The target is a COX assembly mitochondrial protein from Acytosteliales, and the sequence used may be a single domain of it.

Target sequence: MTIGDSLNNNSNNKKTGQDNVEKDMGYMSIPDSEIIVPNAIDSYLRKKLKDQTLTDCESSVREFARCTEDKLFSVIWECKEQQQKMRECLTSHTTPERLQALKREWIDHTKQKIWELKKQHEQDLLNNNKTN

Starting binder, a 66-residue minibinder: DIFESILEQLLDIIDFVADMADDEDSKKLLKKVKEILKTVKTAKEKARKIKIAFKKFLRRLLAKRQ

Predicted starting complex, target first:
């Protein structure tokens, strides 16, 4: 989704064009301590990371798979290089750092949703005061 | 036993691939494979079952990434 420029604070400048990307950075004032990452989300992000890693390492997985097609016991020594390459690629891409990046994105997105709800609630209270 | 060591290494690869696939069908298949291997008595039949499992897990892993 497009994010608009939140630095616009002109009260008289009508910047209501809906095709403009606006950035509202007010959500950054919400401290990370207020955002709890549920276990279900942690599991989802770990699975998402594995899916991204499989995309990144597809060629090494295919090389290993191809090597194993006509082998049984000999996979252990005849496909050892392919196995090592596959394991190295997969493990080097499933790092805590990449998981943290996914968690950061989720937290920031959640803060944005909370910020938008807070502004809508404030607007609703103003509307109620004026309409009865 | 040399063959048991080889079978354990093959199973370790299957465990690794199943963990990377990380879906319910892969977990069920891994559990079923391990249960079947407990009842199979010969190394040859264990190897055959493990080879079939290899194919299934690798196919599933690659299909998820189409």
């Amino acid at each position: 989704m497009t994010i608009g420029d939140s630095l616009n604070n002109n009260s008289n400048n009508k910047k209501t064009g809906q095709d403009n990307v606006e950035k509202d950075m007010g959500y950054m004032s919400i401290p990370d301590s207020e955002i709890i990452v549920p276990n279900a989300i942690d599991s989802y992000l770990r699975k998402k990371l594995k899916d991204q890693t499989l995309t990144d390492c597809e060629s090494s997985v295919r090389e290993f798979a191809r090597c194993t097609e006509d082998k049984l016991f000999s996979v252990i020594w005849e496909c050892k290089e392919q196995q090592q390459k596959m394991r190295e690629c997969l493990t080097s891409h499933t790092t805590p750092e990449r998981l943290q990046a996914l968690k950061r994105e989720w937290i920031d997105h959640t803060k944005q949703k909370i910020w938008e709800l807070k502004k809508q609630h404030e607007q609703d209270l103003l509307n109620n005061n004026k309409t009865n | 036993d040399i063959f048991e060591s080889i079978l354990e290494q093959l199973l370790d690869i299957i465990d690794f691939v199943a963990d990377m696939a990380d879906d319910e069908d892969s977990k069920k298949l891994l559990k079923k494979v391990k249960e079947i291997l407990k009842t199979v008595k010969t190394a040859k039949e264990k190897a055959r079952k493990i080879k079939i499992a290899f194919k299934k897990f690798l196919r599933r892993l690659l299909a998820k990434r189409q």

The site is mostly helical and lies between target K47 and T94. It mixes nonpolar side chains, such as L54, V61, F64, I76 and L90, with charged ones, such as K50, D51, E69 and R87, and includes an aromatic at F73. The binder meets it mainly with its first and third helices.

Every structure and binding outcome described here comes from computational prediction, not measurement. Each design is built on the best one so far, the incumbent, and is compared with it.

## Design 1: position 61

The replacement is L to D at position 61, in the binder's third helix, where the leucine rests against target L54 and V61. Its predicted effect is to weaken binding greatly.

The variant cannot be placed reliably on the target. Aspartate probably pays heavily to shed water beside two nonpolar side chains that offer its charge no partner. The starting design remains the incumbent.

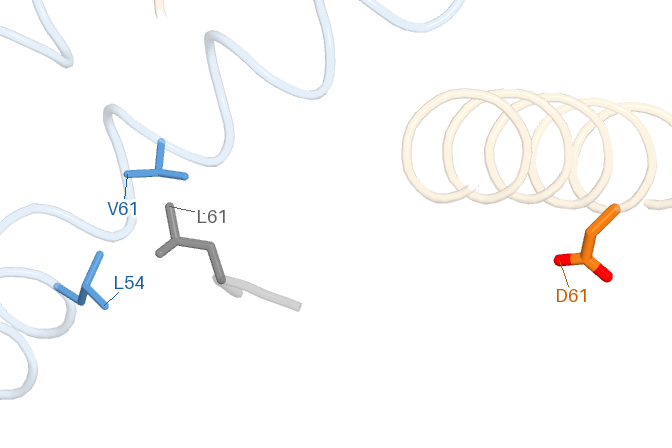
Binder L to D at position 61, laid onto the earlier pose near target L54 and V61, with the old side chain gray, the new one orange and target residues blue. In every panel, a dashed line is a polar contact in that particular model; the description keeps to bonds found in a majority of the models.

## Design 2: positions 16 and 22

This design combines F to T at position 16 with D to G at position 22. Binder F16, in the first helix, covers target M86, R87, L90 and T91, while D22, in the following loop, forms a salt bridge with target K50. In the predictions, the pair looks like a long step backward.

No dependable complex emerges, and neither replacement is kept. Losing a broad aromatic surface and losing a charge pair are both plausible causes, and their shares cannot be separated.

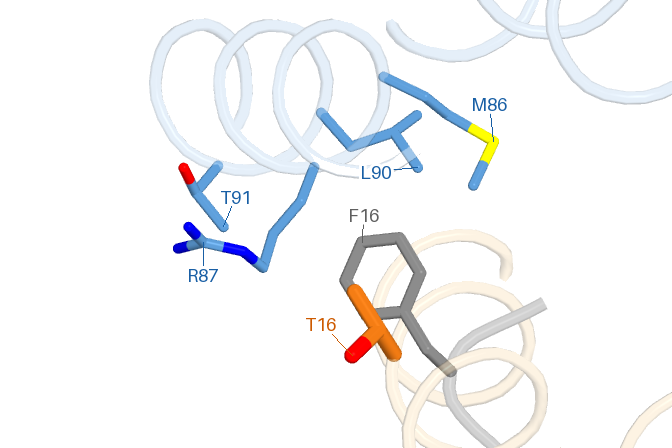
Binder F to T at position 16, with target M86, R87, L90 and T91.

## Design 3: position 10

The replacement is L to F at position 10, where the first-helix leucine touches target V75 and I76. The computed effect on binding is strongly unfavorable.

Phenylalanine keeps both neighbors and also reaches target F73, so the contacts do not explain the loss. The rigid ring may fit poorly in a space suited to leucine, which stays.

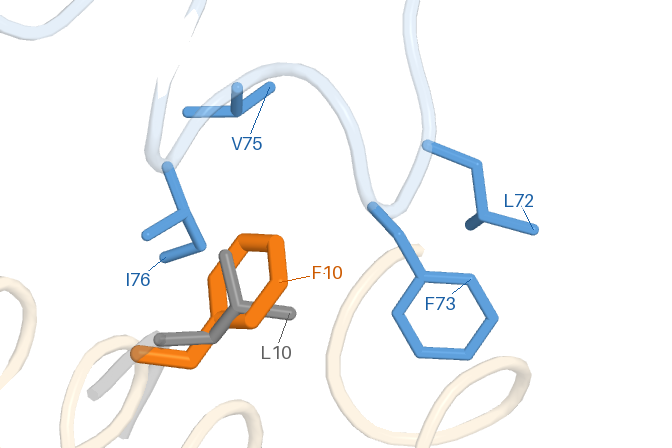
Binder L to F at position 10, with target L72, F73, V75 and I76.

## Design 4: position 58

Here the change is L to Y at position 58, a third-helix residue lying against target F64 and A65. The predicted verdict is a loss.

Tyrosine retains A65 but gives up F64, and binder F54 loses touch with target V75. The larger ring seems to disturb the local nonpolar fit, so it is dropped.

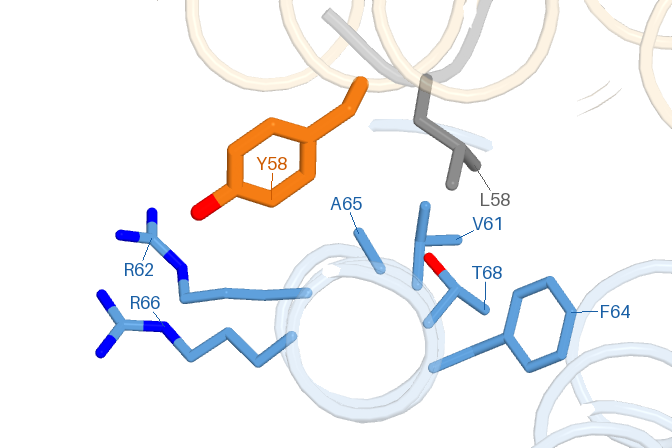
Binder L to Y at position 58, with target residues including F64, A65 and T68.

## Design 5: position 13

The replacement is I to L at position 13, in the first helix, where isoleucine sits against target F64 and Q83. Carrying it, the binder is predicted to underperform the incumbent.

Leucine touches the same residues. Elsewhere, binder K55 gains a hydrogen bond to the backbone of target E69, while binder L10 loses target V75. Since the two side chains are isomers, the likely issue is shape, with isoleucine's branch near the backbone fitting better. I13 stays.

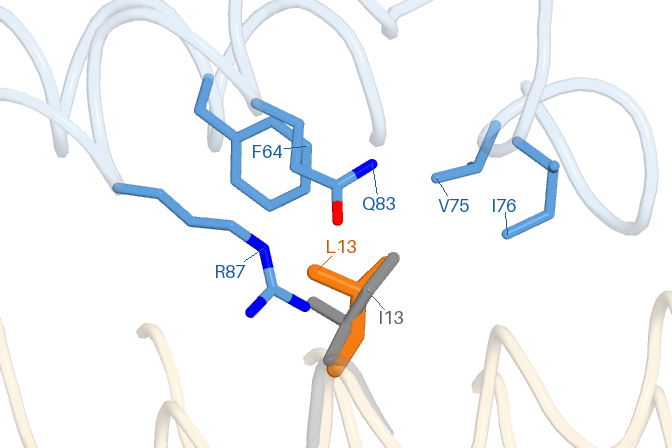
Binder I to L at position 13, with target residues including F64 and Q83.

## Design 6: position 54

This design makes F to D at position 54, where the third-helix ring contacts target T68 and V75. The replacement is expected to weaken binding sharply.

The prediction settles on no clear arrangement. Aspartate removes a large nonpolar surface and puts a charge in its place, probably a double cost. F54 is retained.

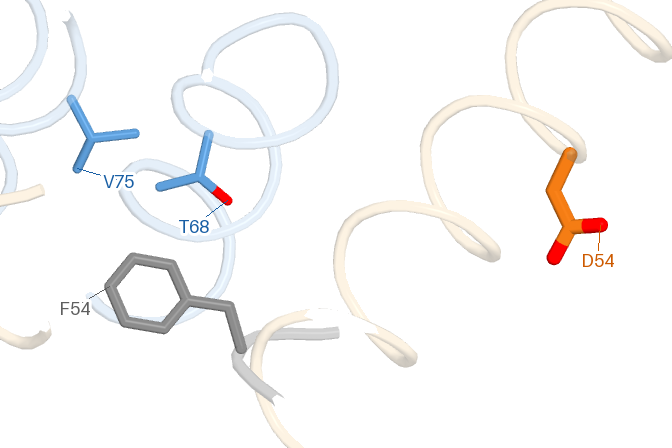
Binder F to D at position 54, laid onto the earlier pose near target T68 and V75.

## Design 7: positions 20 and 65

The replacements are M to A at position 20 and R to P at position 65. Binder M20, late in the first helix, touches target K50, T53 and L90. Binder R65, at the end of the third, lies along target L54 and T55, forms a salt bridge with D51, and hydrogen-bonds to T55 and the D51 backbone. Frankly, the modelled double mutant looks like a major setback.

It has no reliable docking position and is discarded. Alanine lacks methionine's reach, while proline removes arginine's polar network and may distort the helix end. Either could be responsible.

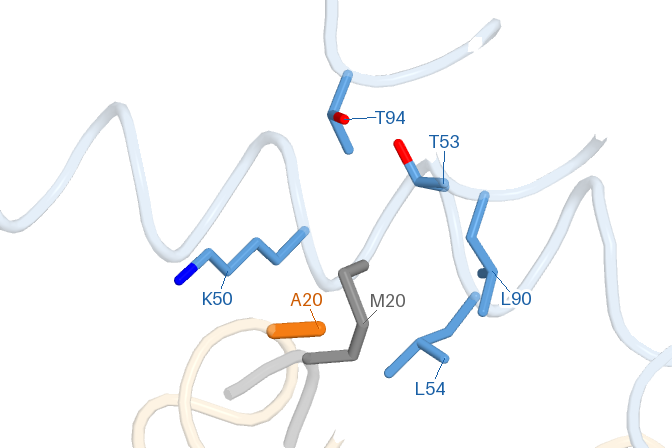
Binder M to A at position 20, laid onto the earlier pose near target K50, T53, L54, L90 and T94.

## Design 8: position 20

The replacement is M to I at position 20, the methionine that touches target K50, T53 and L90. Its effect on binding is computed to be unfavorable.

Isoleucine keeps L90 and picks up target L54 and T94, but leaves K50 and T53. Binder D19 also loses its salt bridge with K50. A long, flexible side chain appears to serve this spot better than a short, branched one, and M20 stays.

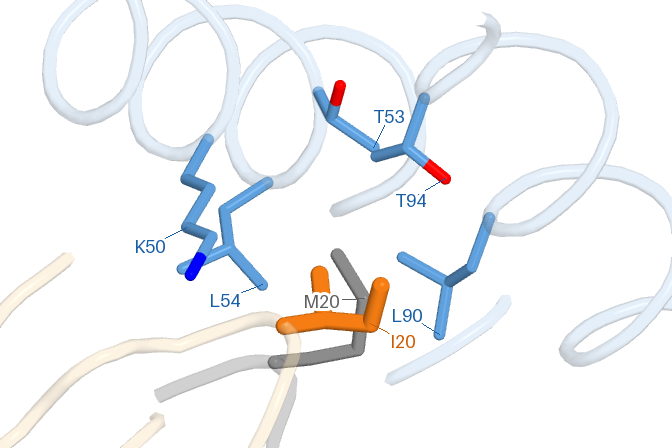
Binder M to I at position 20, with target K50, T53, L54, L90 and T94.

## Design 9: position 64

This design makes K to R at position 64, a third-helix lysine with no lasting contact to the target. The verdict from the prediction is a heavy loss.

The binder no longer finds a convincing placement. The charge is unchanged and there is no steady contact to lose, so the interface offers no explanation. Lysine stays.

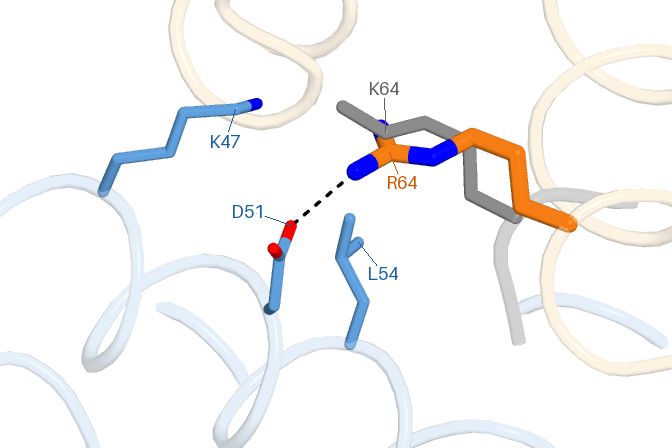
Binder K to R at position 64, with target K47, D51 and L54.

## Design 10: position 20

The replacement is M to P at position 20, again at the residue meeting target K50, T53 and L90. This binder is predicted to fall far short of the incumbent.

Its position on the target is unresolved, and it is set aside. Proline lacks the amide hydrogen needed for helical bonding and, like alanine and isoleucine, cannot match methionine's reach. Both shortcomings may contribute.

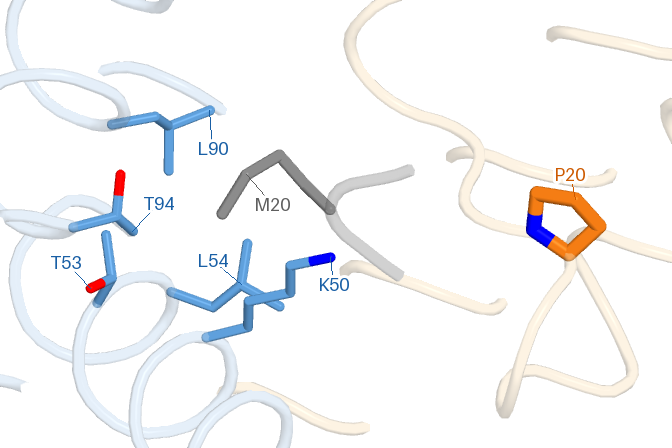
Binder M to P at position 20, laid onto the earlier pose near target K50, T53, L54, L90 and T94.

## Design 11: positions 9 and 43

This design pairs Q to Y at position 9 with A to V at position 43. Binder Q9, in the first helix, contacts target I76, and A43, in the third, only grazes target F73. Together they are predicted to weaken binding considerably.

Y9 keeps I76, V43 settles against F73, and binder I6 gains I76. However, binder D22 loses its salt bridge with target K50, binder F54 loses target V75, and binder L61 loses target V61. Extra bulk at one end may shift the whole binder, though neither replacement can be singled out. Both are dropped.

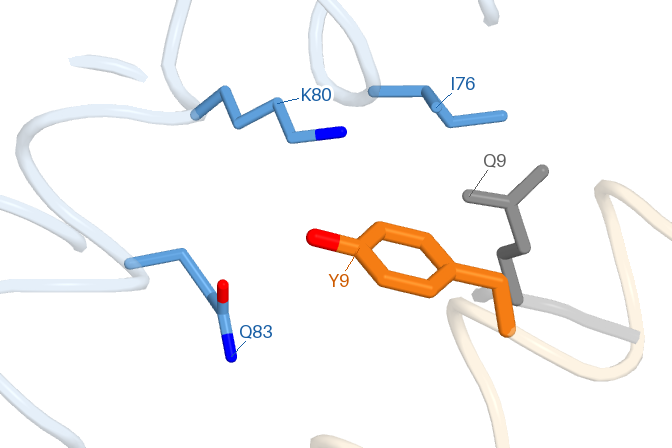
Binder Q to Y at position 9, with target I76, K80 and Q83.

## Design 12: position 13

The replacement is I to S at position 13, the isoleucine against target F64 and Q83. As modelled, the mutant looks like a big step backward.

No trustworthy complex forms in the prediction. Small, polar serine probably leaves a gap beside F64, consistent with the need for a close fit that leucine suggests. The incumbent is unchanged.

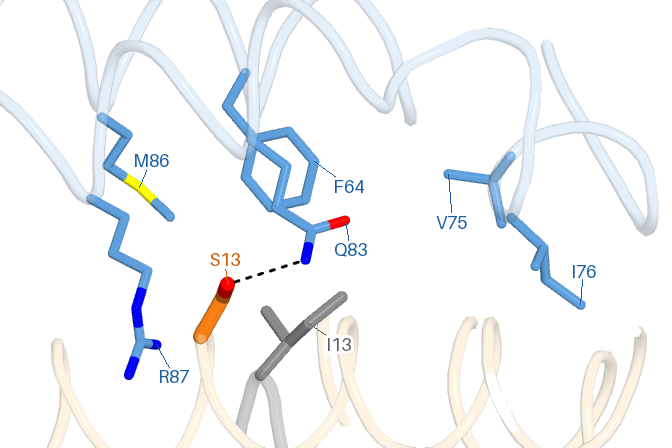
Binder I to S at position 13, with target residues including F64, Q83 and M86.

## Design 13: position 62

Here the change is L to E at position 62, where the third-helix leucine leans on target V61 and R62. The predicted effect on binding is highly unfavorable.

The binder's placement becomes uncertain. Glutamate could in principle pair with R62, but it covers V61 poorly and may be repelled by nearby target E58. It is not kept.

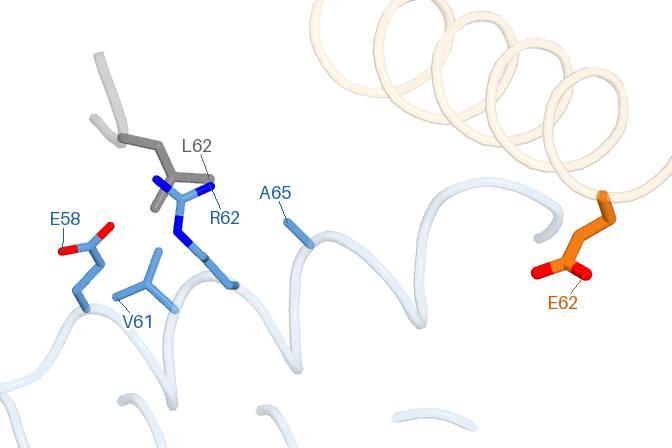
Binder L to E at position 62, laid onto the earlier pose near target E58, V61, R62 and A65.

## Design 14: position 13

The replacement is I to R at position 13, once more at the contact with target F64 and Q83. The computed verdict is a large loss.

The variant lacks a well-defined bound position. Arginine is probably too long and too polar here, and brings positive charge near target R87. Isoleucine stays, having outdone an isomer, a small polar residue and a charged one.

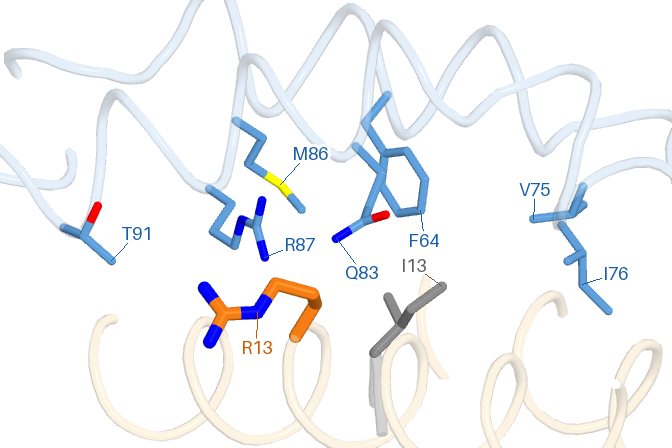
Binder I to R at position 13, with target residues including F64, Q83 and R87.

## Design 15: positions 23 and 51

The replacements are D to Q at position 23 and K to R at position 51. Binder D23, in a loop, just brushes target K47. Binder K51, in the third helix, touches target L72 and hydrogen-bonds to the backbones of target E69 and K71. With both changes, the binder is expected to trail the incumbent badly.

No credible docking results, and both are discarded. Arginine's broad tip may not fit where lysine meets the backbone, or the lost negative charge near K47 may matter.

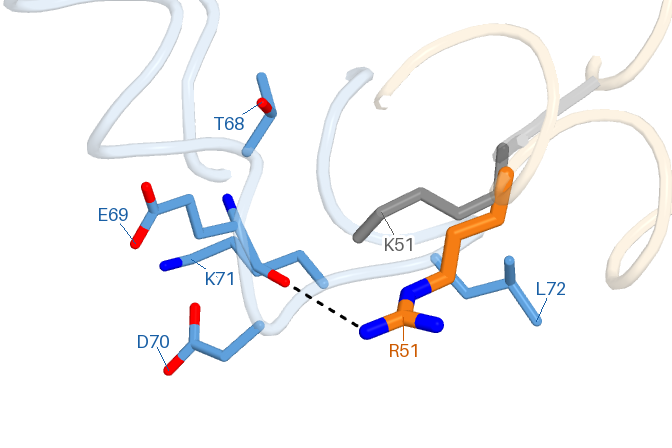
Binder K to R at position 51, with target T68, E69, D70, K71 and L72.

## Design 16: positions 1 and 62

This design combines D to S at position 1 with L to Y at position 62. Binder D1 makes no consistent target contact, while L62 leans on target V61 and R62. The pair is predicted to strengthen binding.

S1 remains uninvolved. Y62 lies against target L54, E58 and V61 and hydrogen-bonds to the L54 backbone. Binder V17 gains target M86, M20 gains target T94, and A21 forms a backbone hydrogen bond with target K47. Meanwhile, binder D19 loses its polar links to target K50, and binder K51 leaves target L72.

Tyrosine offers nonpolar surface and a hydrogen bond without glutamate's charge, which makes it the likelier contributor, but it is never tested alone. Both replacements enter the new incumbent.

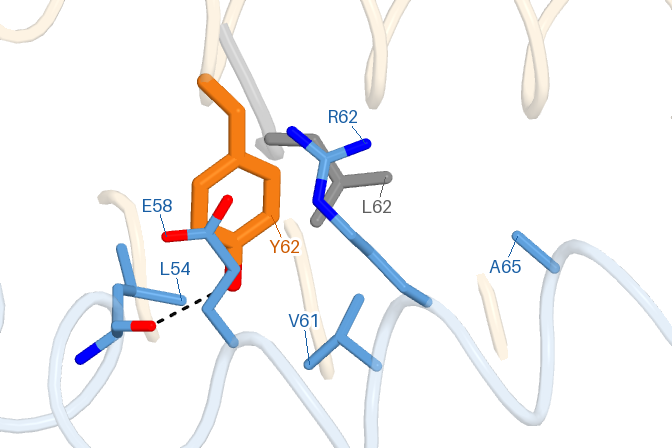
Binder L to Y at position 62, with target L54, E58, V61, R62 and A65.

## Design 17: position 47

The replacement is A to I at position 47, where the third-helix alanine touches target L72 and F73. In the predictions, this mutant looks like an improvement.

Isoleucine meets the same two residues, and binder K44 now reaches F73 as well. Binder L10 loses target V75 and I76, and K51 loses its hydrogen bond to the target E69 backbone. The larger side chain probably covers this nonpolar loop region more fully, outweighing those losses. I47 is carried forward.

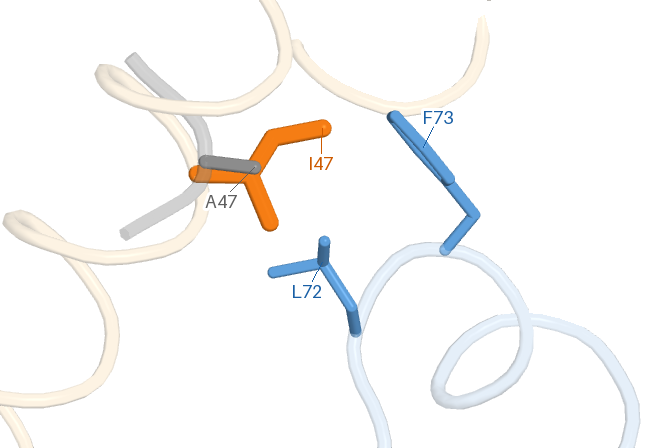
Binder A to I at position 47, with target L72 and F73.

## Design 18: position 15

The replacement is D to E at position 15, a first-helix residue that does not regularly touch the target. Its computed effect on binding is favorable.

Glutamate makes no regular contact either. Elsewhere, binder K55 and R59 form salt bridges with target E69, binder K51 gains target T68, and M20 loses a contact with target L54. The benefit is presumably indirect, perhaps because glutamate favors a helix more than aspartate does. E15 joins the incumbent.

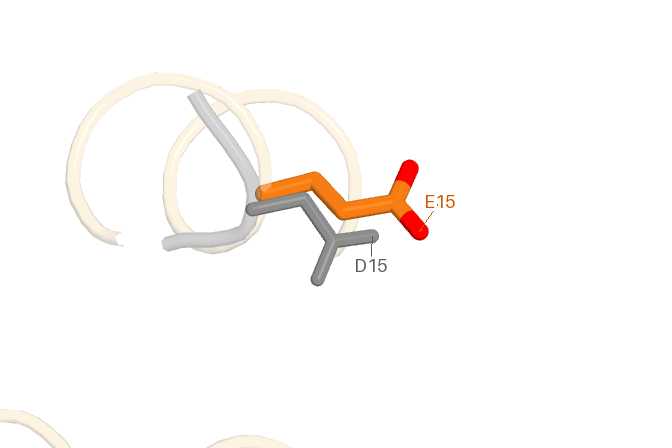
Binder D to E at position 15, with no target residue close enough to be drawn.

## Design 19: positions 10 and 23

This design pairs L to I at position 10 with D to K at position 23. In the incumbent, binder L10 only skims target I76, and D23 only skims target K47. The predicted verdict is a loss.

I10 engages I76, while K23 has no stable partner. Binder M20 gains target L54, and binder K44 and I47 gain target L72. However, binder A21 loses its hydrogen bond to K47, and D22 loses target K50, salt bridge included. A new positive charge near two target lysines may unsettle the loop, although position 10 could share the blame. Neither replacement is kept.

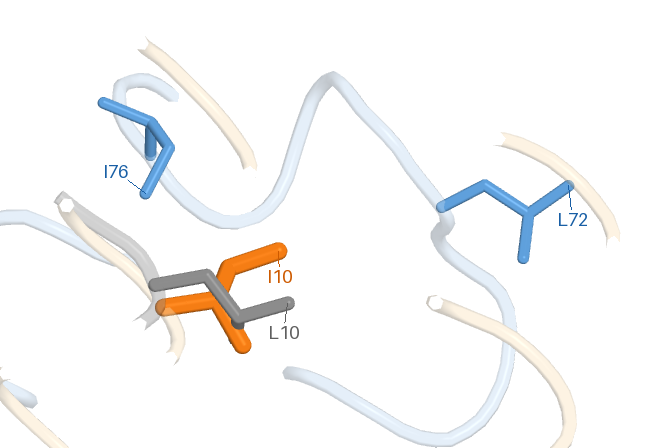
Binder L to I at position 10, with target L72 and I76.

## What the target wants

The best binder is design 18, which carries S1, E15, I47 and Y62 and is predicted to bind far better than the start, with a confidently modelled interface.

Final sequence: SIFESILEQLLDIIEFVADMADDEDSKKLLKKVKEILKTVKTAKEKIRKIKIAFKKFLRRLYAKRQ

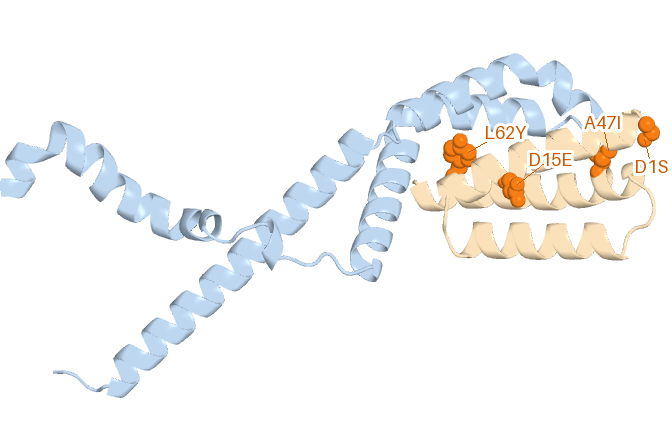
The final complex, with the target pale blue, the binder pale orange and side chains that differ from the start as orange spheres.

The predictions favor well-fitted nonpolar side chains along both contacting helices. On the first, that means isoleucine at 13 against target F64 and Q83, and flexible methionine at 20 against target K50, T53, L90 and T94. Binder F16 covers target R87 and L90, though it is only tested in a pair. On the third helix, they favor isoleucine at 47 against target F73, phenylalanine at 54 by target F64, leucine at 58 by target A65, and probably tyrosine at 62 by target V61 and R62. Leucine is also preferred to the alternatives tried at 10 and 61, although neither position holds a firm contact in the final model.

Polar contacts surround these positions. Binder D12 pairs with target R87, D19 and D22 with target K50, and K55 and R59 with target E69. Binder K51 and R65 hydrogen-bond to the target backbone. These appear worth keeping, but none is tested alone. Away from the contacts, glutamate is favored at 15 and lysine at 64.

The predictions argue against the charged replacements tried at 13, 54, 61 and 62, serine at 13, proline at 20, and aromatic rings at 10 and 58. Both designs that remove D23 also fare worse, each alongside another change. Conservative replacements and added contacts both need checking, since either can accompany weaker predicted binding.